# Designing an antibody Fv against SdhE

The target is the bacterial FAD assembly factor SdhE.

Target sequence: MNNLIKKLQYRSNHRGTKEMDLLIGGFATENLKKMTLEELKEFEILLNFTDKELSSWLVDNKKNNDLENFSISNKIKEFKLKF

Starting Fv, numbered sequentially along each chain: VH: EVQLVESGGGLVQPGGSLRLSCAASGFTNNEYYDNWVRQAPGKGLEWVGEIGEENGNVTTHYAESVKGRFTISRDDSKNSLYLQMNSLKTEDTAVYYCARVEIIENEDGSYTVYMGPWGQGTTVTVSS VL: DIVMTQTPLSLSVTPGQPASISCKSSQSVEYDPDDIFLNWVLQKPGQSPQRLIYENSNRASGVPDRFSGSGSGTDFTLKISRVEAEDVGVYYCMQIYYAPTFGQGTKLEIK

In silico complex, binder last:
Amino acid sequence: MNNLIKKLQYRSNHRGTKEMDLLIGGFATENLKKMTLEELKEFEILLNFTDKELSSWLVDNKKNNDLENFSISNKIKEFKLKF
Amino acid sequence: EVQLVESGGGLVQPGGSLRLSCAASGFTNNEYYDNWVRQAPGKGLEWVGEIGEENGNVTTHYAESVKGRFTISRDDSKNSLYLQMNSLKTEDTAVYYCARVEIIENEDGSYTVYMGPWGQGTTVTVSS
Amino acid sequence: DIVMTQTPLSLSVTPGQPASISCKSSQSVEYDPDDIFLNWVLQKPGQSPQRLIYENSNRASGVPDRFSGSGSGTDFTLKISRVEAEDVGVYYCMQIYYAPTFGQGTKLEIK
Repeated sequence: MNNLIKKLQYRSNHRGTKEMDLLIGGFATENLKKMTLEELKEFEILLNFTDKELSSWLVDNKKNNDLENFSISNKIKEFKLKF
Repeated sequence: EVQLVESGGGLVQPGGSLRLSCAASGFTNNEYYDNWVRQAPGKGLEWVGEIGEENGNVTTHYAESVKGRFTISRDDSKNSLYLQMNSLKTEDTAVYYCARVEIIENEDGSYTVYMGPWGQGTTVTVSS
Repeated sequence: DIVMTQTPLSLSVTPGQPASISCKSSQSVEYDPDDIFLNWVLQKPGQSPQRLIYENSNRASGVPDRFSGSGSGTDFTLKISRVEAEDVGVYYCMQIYYAPTFGQGTKLEIK
């Protein structure tokens, strides 16, 4: 289970902008240990989206049906609101 | 096992451009992020930027001091990393190193992440 | 950005004596005590940087066991139990938790 956490934390912290590093990386820091294995695998898939796609979804608030379908999607959006 | 060699340094006037290359040799099955790091004469190490690739998606990230002027790219067919430097300033004078962070999957399924091989460096001098 | 602060910036050591270098980060560089994104790098005179310690406490291949790293949270230490002449150079701590940043360096000299 925590086999993935170090890899996912690194990937989350190494996006394409400081804003995305802090947003995705900060979410990961607060939540990775709380995730089930299934949630970790979903998060890994989410991280395969480009920074442009993630930023459009999270910063510009544009709808993305694929990104909305993860069990963790609302948690990321809630984290962004506090950011 | 992986070895990195930089080239392309030289003398250039302020406002000019220069392209550095970093050739990788050897083999790894691991995922990795390549980095450019520079060292001005008599100074410490300064990170310049990074490039990573996951499932065909390229991410690049730059230090504020070079953002908008420098571009990192990678050509997997040539196993090479590049730094395109535009609008050069005298403060860009430095030895430029490439270095690789590897994300290593261990036999037990755990991961190790560290900055591994460094190149030997190539010198860029920006002077009138 | 995570600021890495090293002390001392210069160290002169008699051969055979221990040396200790402190590195403090402006924020945590660990996910937890087993996942620390802190490295030590050595640059010998006239050479490129070389890896020394990764993940806070693990020696890179070929590094003698007189080198050890320790610490947690924001406070880290590199120790050399018995300094040898070949250890001269500049030692950098470096975090890769986020975009990499380096300490100012500690120059080790033999006296």

The complexes described here are computer models, and every binding outcome is predicted from them rather than measured.

## Mutant 1

Q: What happens on swapping VH valine 101 to tryptophan and isoleucine 103 to phenylalanine, both in CDR-H3?

A: The mutant is far less likely to bind, by the model. Both original side chains rest against target Tyr10, and VH Ile103 also meets target Lys7. The mutant cannot be placed reliably, perhaps because the rings need too much room. The starting design stays.

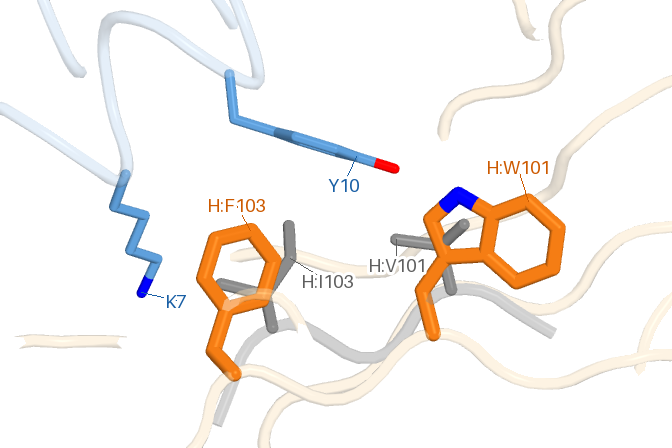
VH valine 101 to tryptophan and isoleucine 103 to phenylalanine, with old side chains gray, new ones orange, and target Lys7 and Tyr10 blue. Dashes in these pictures mark polar contacts in a single prediction; the discussion ignores those that don't recur across predictions.

## Mutant 2

Q: How do VH glutamate 54 to glutamine (CDR-H2) and VL tyrosine 31 to leucine (CDR-L1) fare?

A: They come out ahead in the prediction, giving the best design so far. VH Gln54 still lies against target Arg11 and adds hydrogen bonds to its backbone and to target Arg15. VL Leu31, like the tyrosine, contacts target Ile5, Gln9 and Lys33. The VH Glu31 salt bridge moves from target Lys7 to Arg11. The new hydrogen bonds may help, but neither swap is tested alone.

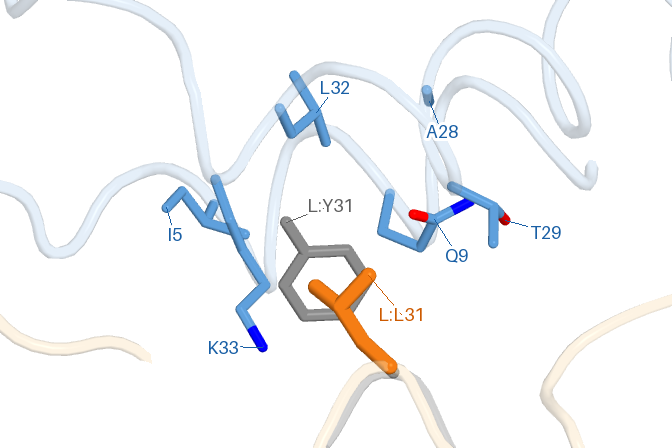
VL tyrosine 31 to leucine, with target Ile5, Gln9 and Lys33.

## Mutant 3

Q: What about VL aspartate 32 to glutamate and aspartate 35 to serine, both in CDR-L1?

A: The prediction is about level with the best design so far, and neither swap is kept. VL Asp32 forms a salt bridge with target Lys33, and VL Asp35 with target Lys6, while their replacements only graze these lysines. These bridges appear dispensable here.

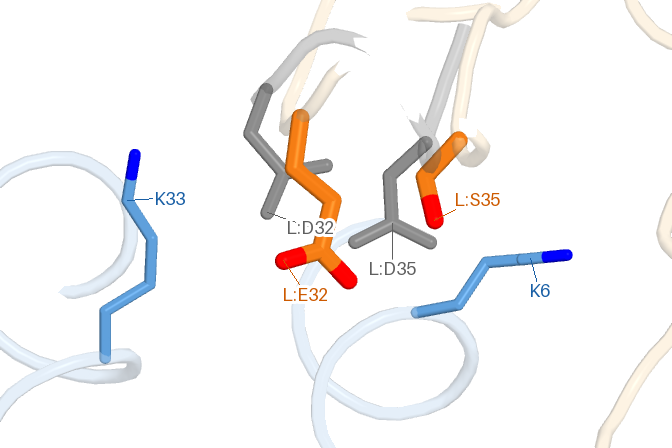
VL aspartate 32 to glutamate and aspartate 35 to serine, with target Lys6 and Lys33.

## Mutant 4

Q: What follows from VH glycine 109 to glutamate (CDR-H3) with VL tyrosine 98 to glutamate (CDR-L3)?

A: This pair comes out far behind in the prediction and is dropped. VH Glu109 gains a backbone hydrogen bond to target Asn3. VL Glu98 still reaches target Asn13 and His14 but loses the ring's contact with Asp21 and Leu22. Lost packing and a negative charge near target Asp21 are plausible causes.

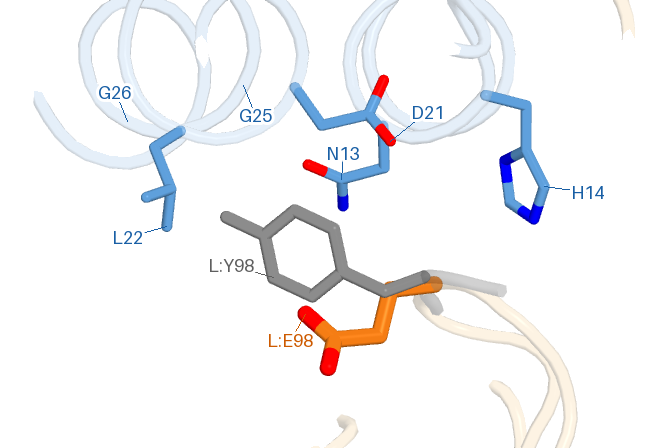
VL tyrosine 98 to glutamate, with target Asn13, His14, Asp21 and Leu22.

## Mutant 5

Q: How does the model treat VH valine 113 to isoleucine (CDR-H3) with VL tyrosine 97 to isoleucine (CDR-L3)?

A: It finds the mutant about as likely to bind, so the best design so far stands. Either side chain at VH 113 sits against target Lys6 and Tyr10. VL Ile97 gives up contact with target Gln9 and a hydrogen bond to Thr29, but retains the backbone bond to Asn13.

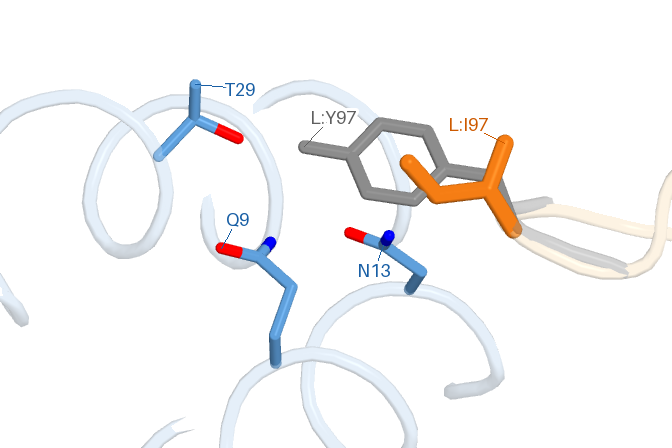
VL tyrosine 97 to isoleucine, with target Gln9, Asn13 and Thr29.

## Mutant 6

Q: What comes of VH tyrosine 33 to valine (CDR-H1) and VL alanine 99 to serine (CDR-L3)?

A: Binding is less likely, by the model, and both swaps are discarded. VH Tyr33 spans target Tyr10 and His14, whereas the shorter valine reaches only Tyr10. VL 99 makes only glancing contact either way, so uncovering target His14 may be the cost.

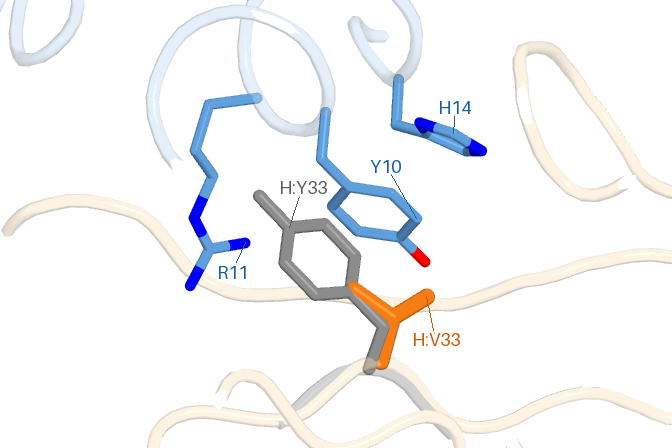
VH tyrosine 33 to valine, with target Tyr10, Arg11 and His14.

## Mutant 7

Q: What if VH tyrosine 114 to arginine (CDR-H3) accompanies a reversal, VL leucine 31 to tyrosine?

A: The mutant comes out ahead in the prediction and becomes the best design so far. VL Tyr31 keeps the leucine's contacts, reaches target Thr29 and hydrogen-bonds to the backbone of target Lys33, which leucine's side chain cannot do. VH 114 has no lasting target contact before or after, though an indirect effect is possible. VH Gln54 loses its bond to target Arg15, and VH Glu31 returns to target Lys7.

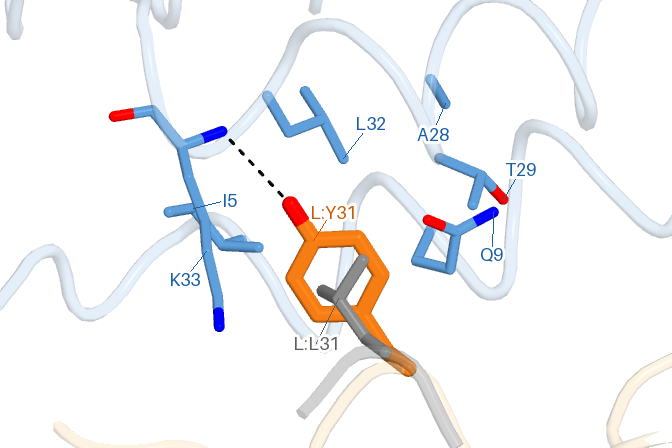
VL leucine 31 to tyrosine, with target Ile5, Gln9, Thr29 and Lys33.

## Mutant 8

Q: How do VH valine 113 to tyrosine and VL tyrosine 97 to leucine fare?

A: They fall far behind in the prediction and are dropped. Beforehand, VH Val113 contacts target Lys6 and Tyr10, and VL Tyr97 meets target Gln9, Asn13 and Thr29. Afterward, no dependable complex emerges. Since VL 97 accepts isoleucine in mutant 5, crowding at VH 113 is the likelier cause.

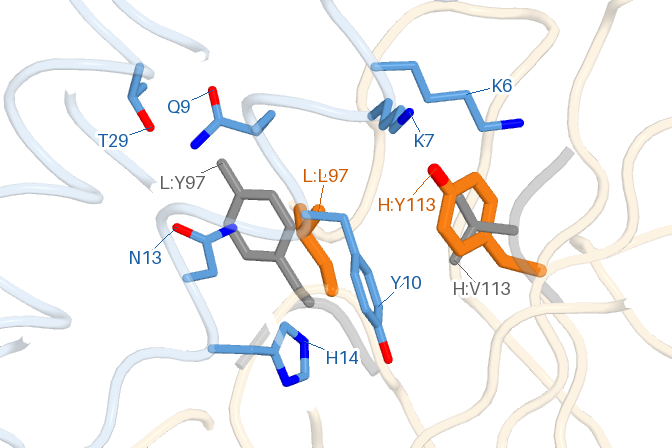
VH valine 113 to tyrosine and VL tyrosine 97 to leucine, with target Lys6, Gln9, Tyr10 and Asn13.

## Mutant 9

Q: What about VH valine 101 to phenylalanine with VL glutamate 55 to tyrosine (CDR-L2)?

A: By the model, this mutant is far less likely to bind, and it is set aside. Its position on the target is uncertain. Tyrosine cannot replace the salt bridge from VL Glu55 to target Lys6, and a ring at VH 101 may crowd target Tyr10. Either could be responsible.

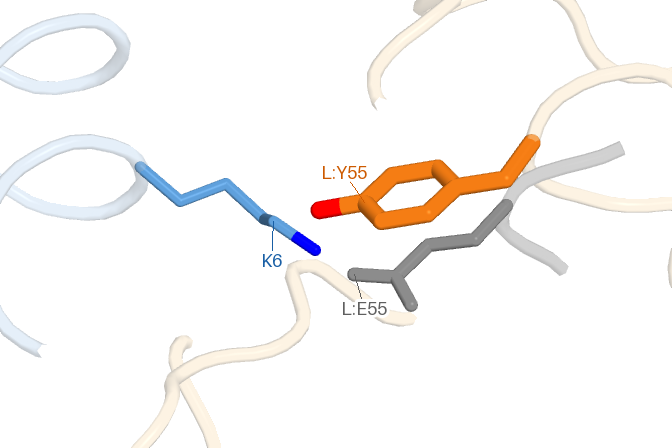
VL glutamate 55 to tyrosine, with target Lys6.

## Mutant 10

Q: What follows from VH threonine 59 to valine (CDR-H2) and VL tyrosine 31 to tryptophan?

A: The prediction puts them far behind, so neither is kept. VH Val59 gains contact with target Arg15, but VL Trp31 loses target Thr29 and the bond to the Lys33 backbone. VH Tyr33 also parts from target His14, and VH Asn57 from target Thr50, suggesting a wider shift in fit.

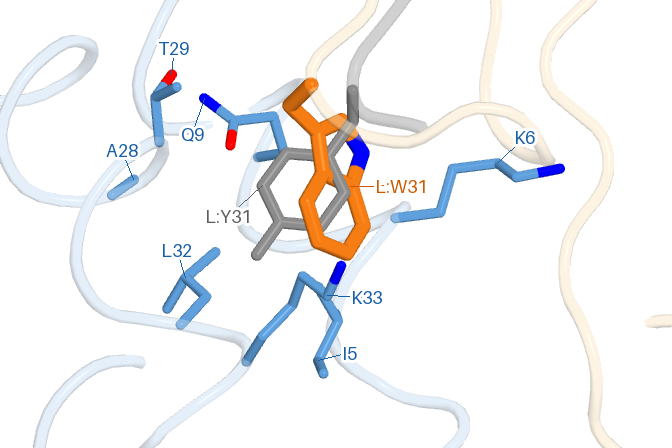
VL tyrosine 31 to tryptophan, with target Ile5, Gln9, Thr29 and Lys33.

## Mutant 11

Q: What happens with VL aspartate 34 to asparagine (CDR-L1) and VL tyrosine 98 to asparagine?

A: The mutant is less likely to bind, by the model, and is dropped. VL 34 only brushes target Lys6 in either form. VL Asn98 holds the backbone bond to target His14 but no longer covers Asn13, Asp21 or Leu22. Even a neutral replacement seems to miss the ring's broad surface.

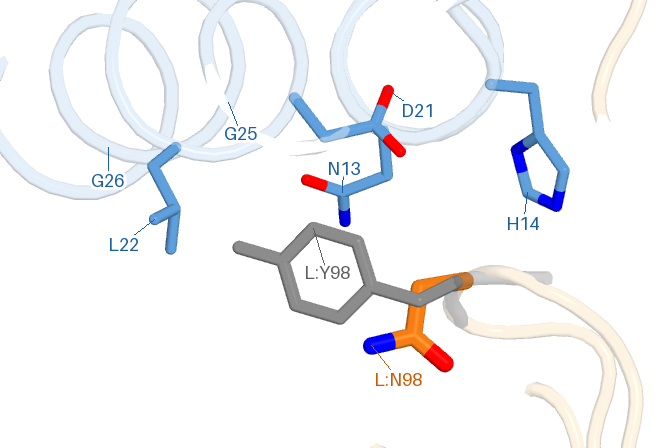
VL tyrosine 98 to asparagine, with target Asn13, His14, Asp21 and Leu22.

## Mutant 12

Q: How do VH valine 101 to isoleucine and VL tyrosine 98 to histidine fare?

A: They come out behind in the prediction and are not kept. VH Ile101 still meets target Tyr10. VL His98 touches target Asn13 but loses Asp21, Leu22 and the backbone bond to His14, so a smaller ring appears insufficient.

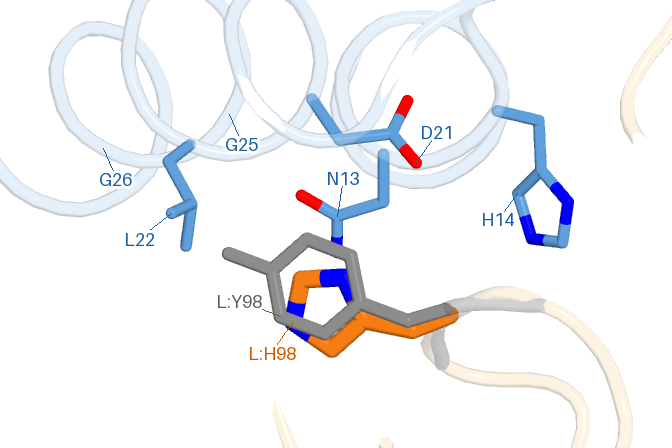
VL tyrosine 98 to histidine, with target Asn13, His14, Asp21 and Leu22.

## Mutant 13

Q: What comes of VH valine 113 to isoleucine with VL alanine 99 to histidine?

A: Binding is more likely, by the model, making this the best design so far. VH Ile113 keeps the valine's contacts with target Lys6 and Tyr10, and VL His99, like alanine, only skims target His14. Elsewhere, VH Thr59 settles against target Arg15, and VH His61 hydrogen-bonds to that residue's backbone. The swapped residues' own contacts do not explain the gain.

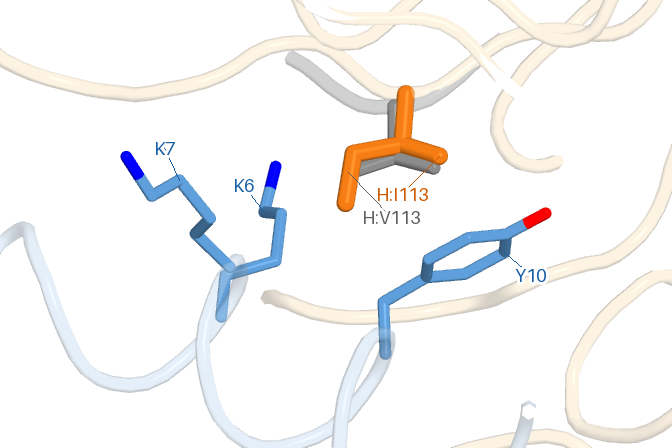
VH valine 113 to isoleucine, with target Lys6, Lys7 and Tyr10.

## Mutant 14

Q: What about VH serine 110 to threonine (CDR-H3) with VL tyrosine 31 to phenylalanine?

A: The prediction hardly moves, and neither swap is kept. VH 110 stays in faint contact with target Asn3. Lacking a hydroxyl, VL Phe31 loses the bond to target Lys33, but its added nonpolar contact with target Leu32 may compensate.

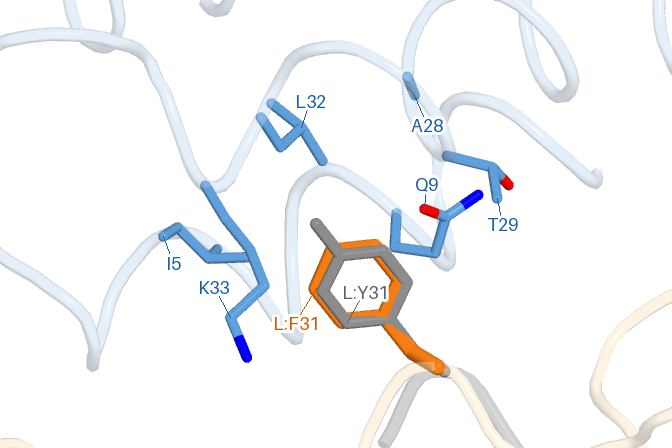
VL tyrosine 31 to phenylalanine, with target Ile5, Thr29, Leu32 and Lys33.

## Mutant 15

Q: How does the model treat VL aspartate 34 to glycine with VL tyrosine 97 to phenylalanine?

A: It finds binding about equally likely, so the best design so far stands. VL Gly34 loses a marginal contact with target Lys6. VL Phe97 trades the hydrogen bond to target Thr29 for contact with Gln9 and keeps the backbone bond to Asn13. The hydroxyl seems optional.

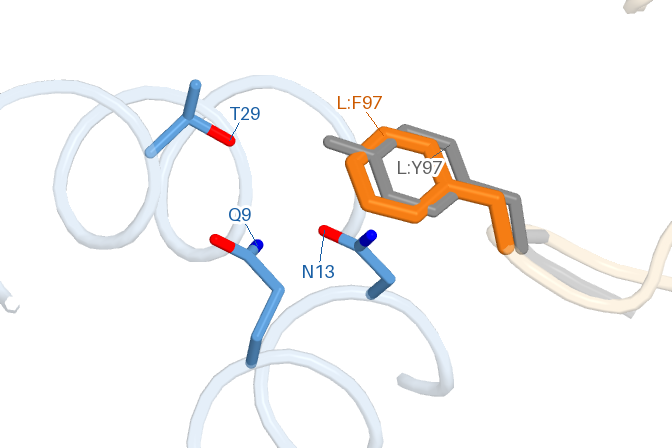
VL tyrosine 97 to phenylalanine, with target Gln9, Asn13 and Thr29.

## What SdhE wants from a binder

Mutant 13 is the overall best, far ahead of the start in the prediction and with a confidently modeled interface. It carries VH glutamate 54 to glutamine, valine 113 to isoleucine and tyrosine 114 to arginine, plus VL alanine 99 to histidine.

Final Fv: VH: EVQLVESGGGLVQPGGSLRLSCAASGFTNNEYYDNWVRQAPGKGLEWVGEIGEQNGNVTTHYAESVKGRFTISRDDSKNSLYLQMNSLKTEDTAVYYCARVEIIENEDGSYTIRMGPWGQGTTVTVSS VL: DIVMTQTPLSLSVTPGQPASISCKSSQSVEYDPDDIFLNWVLQKPGQSPQRLIYENSNRASGVPDRFSGSGSGTDFTLKISRVEAEDVGVYYCMQIYYHPTFGQGTKLEIK

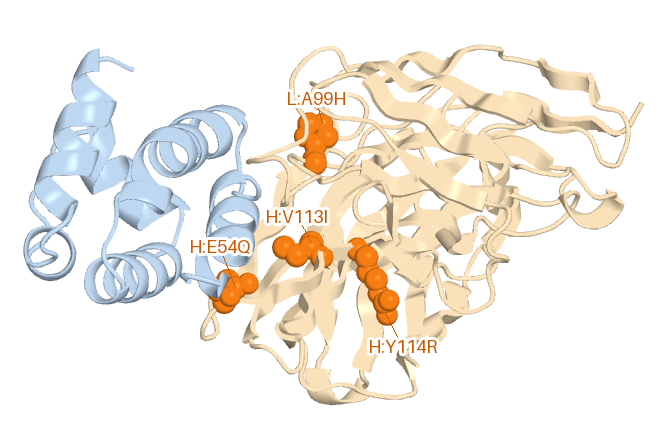
The final complex, with SdhE pale blue, the Fv pale orange and side chains that differ from the start as orange spheres.

Because the swaps come in pairs, preferences at single positions are inferences. Around target Tyr10, the predictions favor branched aliphatic side chains at VH 101, 103 and 113, with VH Tyr33 reaching across to target His14. They favor tyrosine at VL 98 against target Asn13 and Asp21, and tyrosine or phenylalanine at VL 31 against target Ile5, Gln9, Thr29 and Lys33. The best design also places neutral, hydrogen-bonding VH Gln54 beside target Arg11 and keeps VL Glu55 paired with target Lys6.

The acidic residues at VL 32, 34 and 35 look tolerant of change, and VL 97 accepts isoleucine or phenylalanine. The predictions argue against aromatic rings at VH 101 or 113, tryptophan at VL 31, and smaller replacements for VH Tyr33 or VL Tyr98, especially an acid near target Asp21.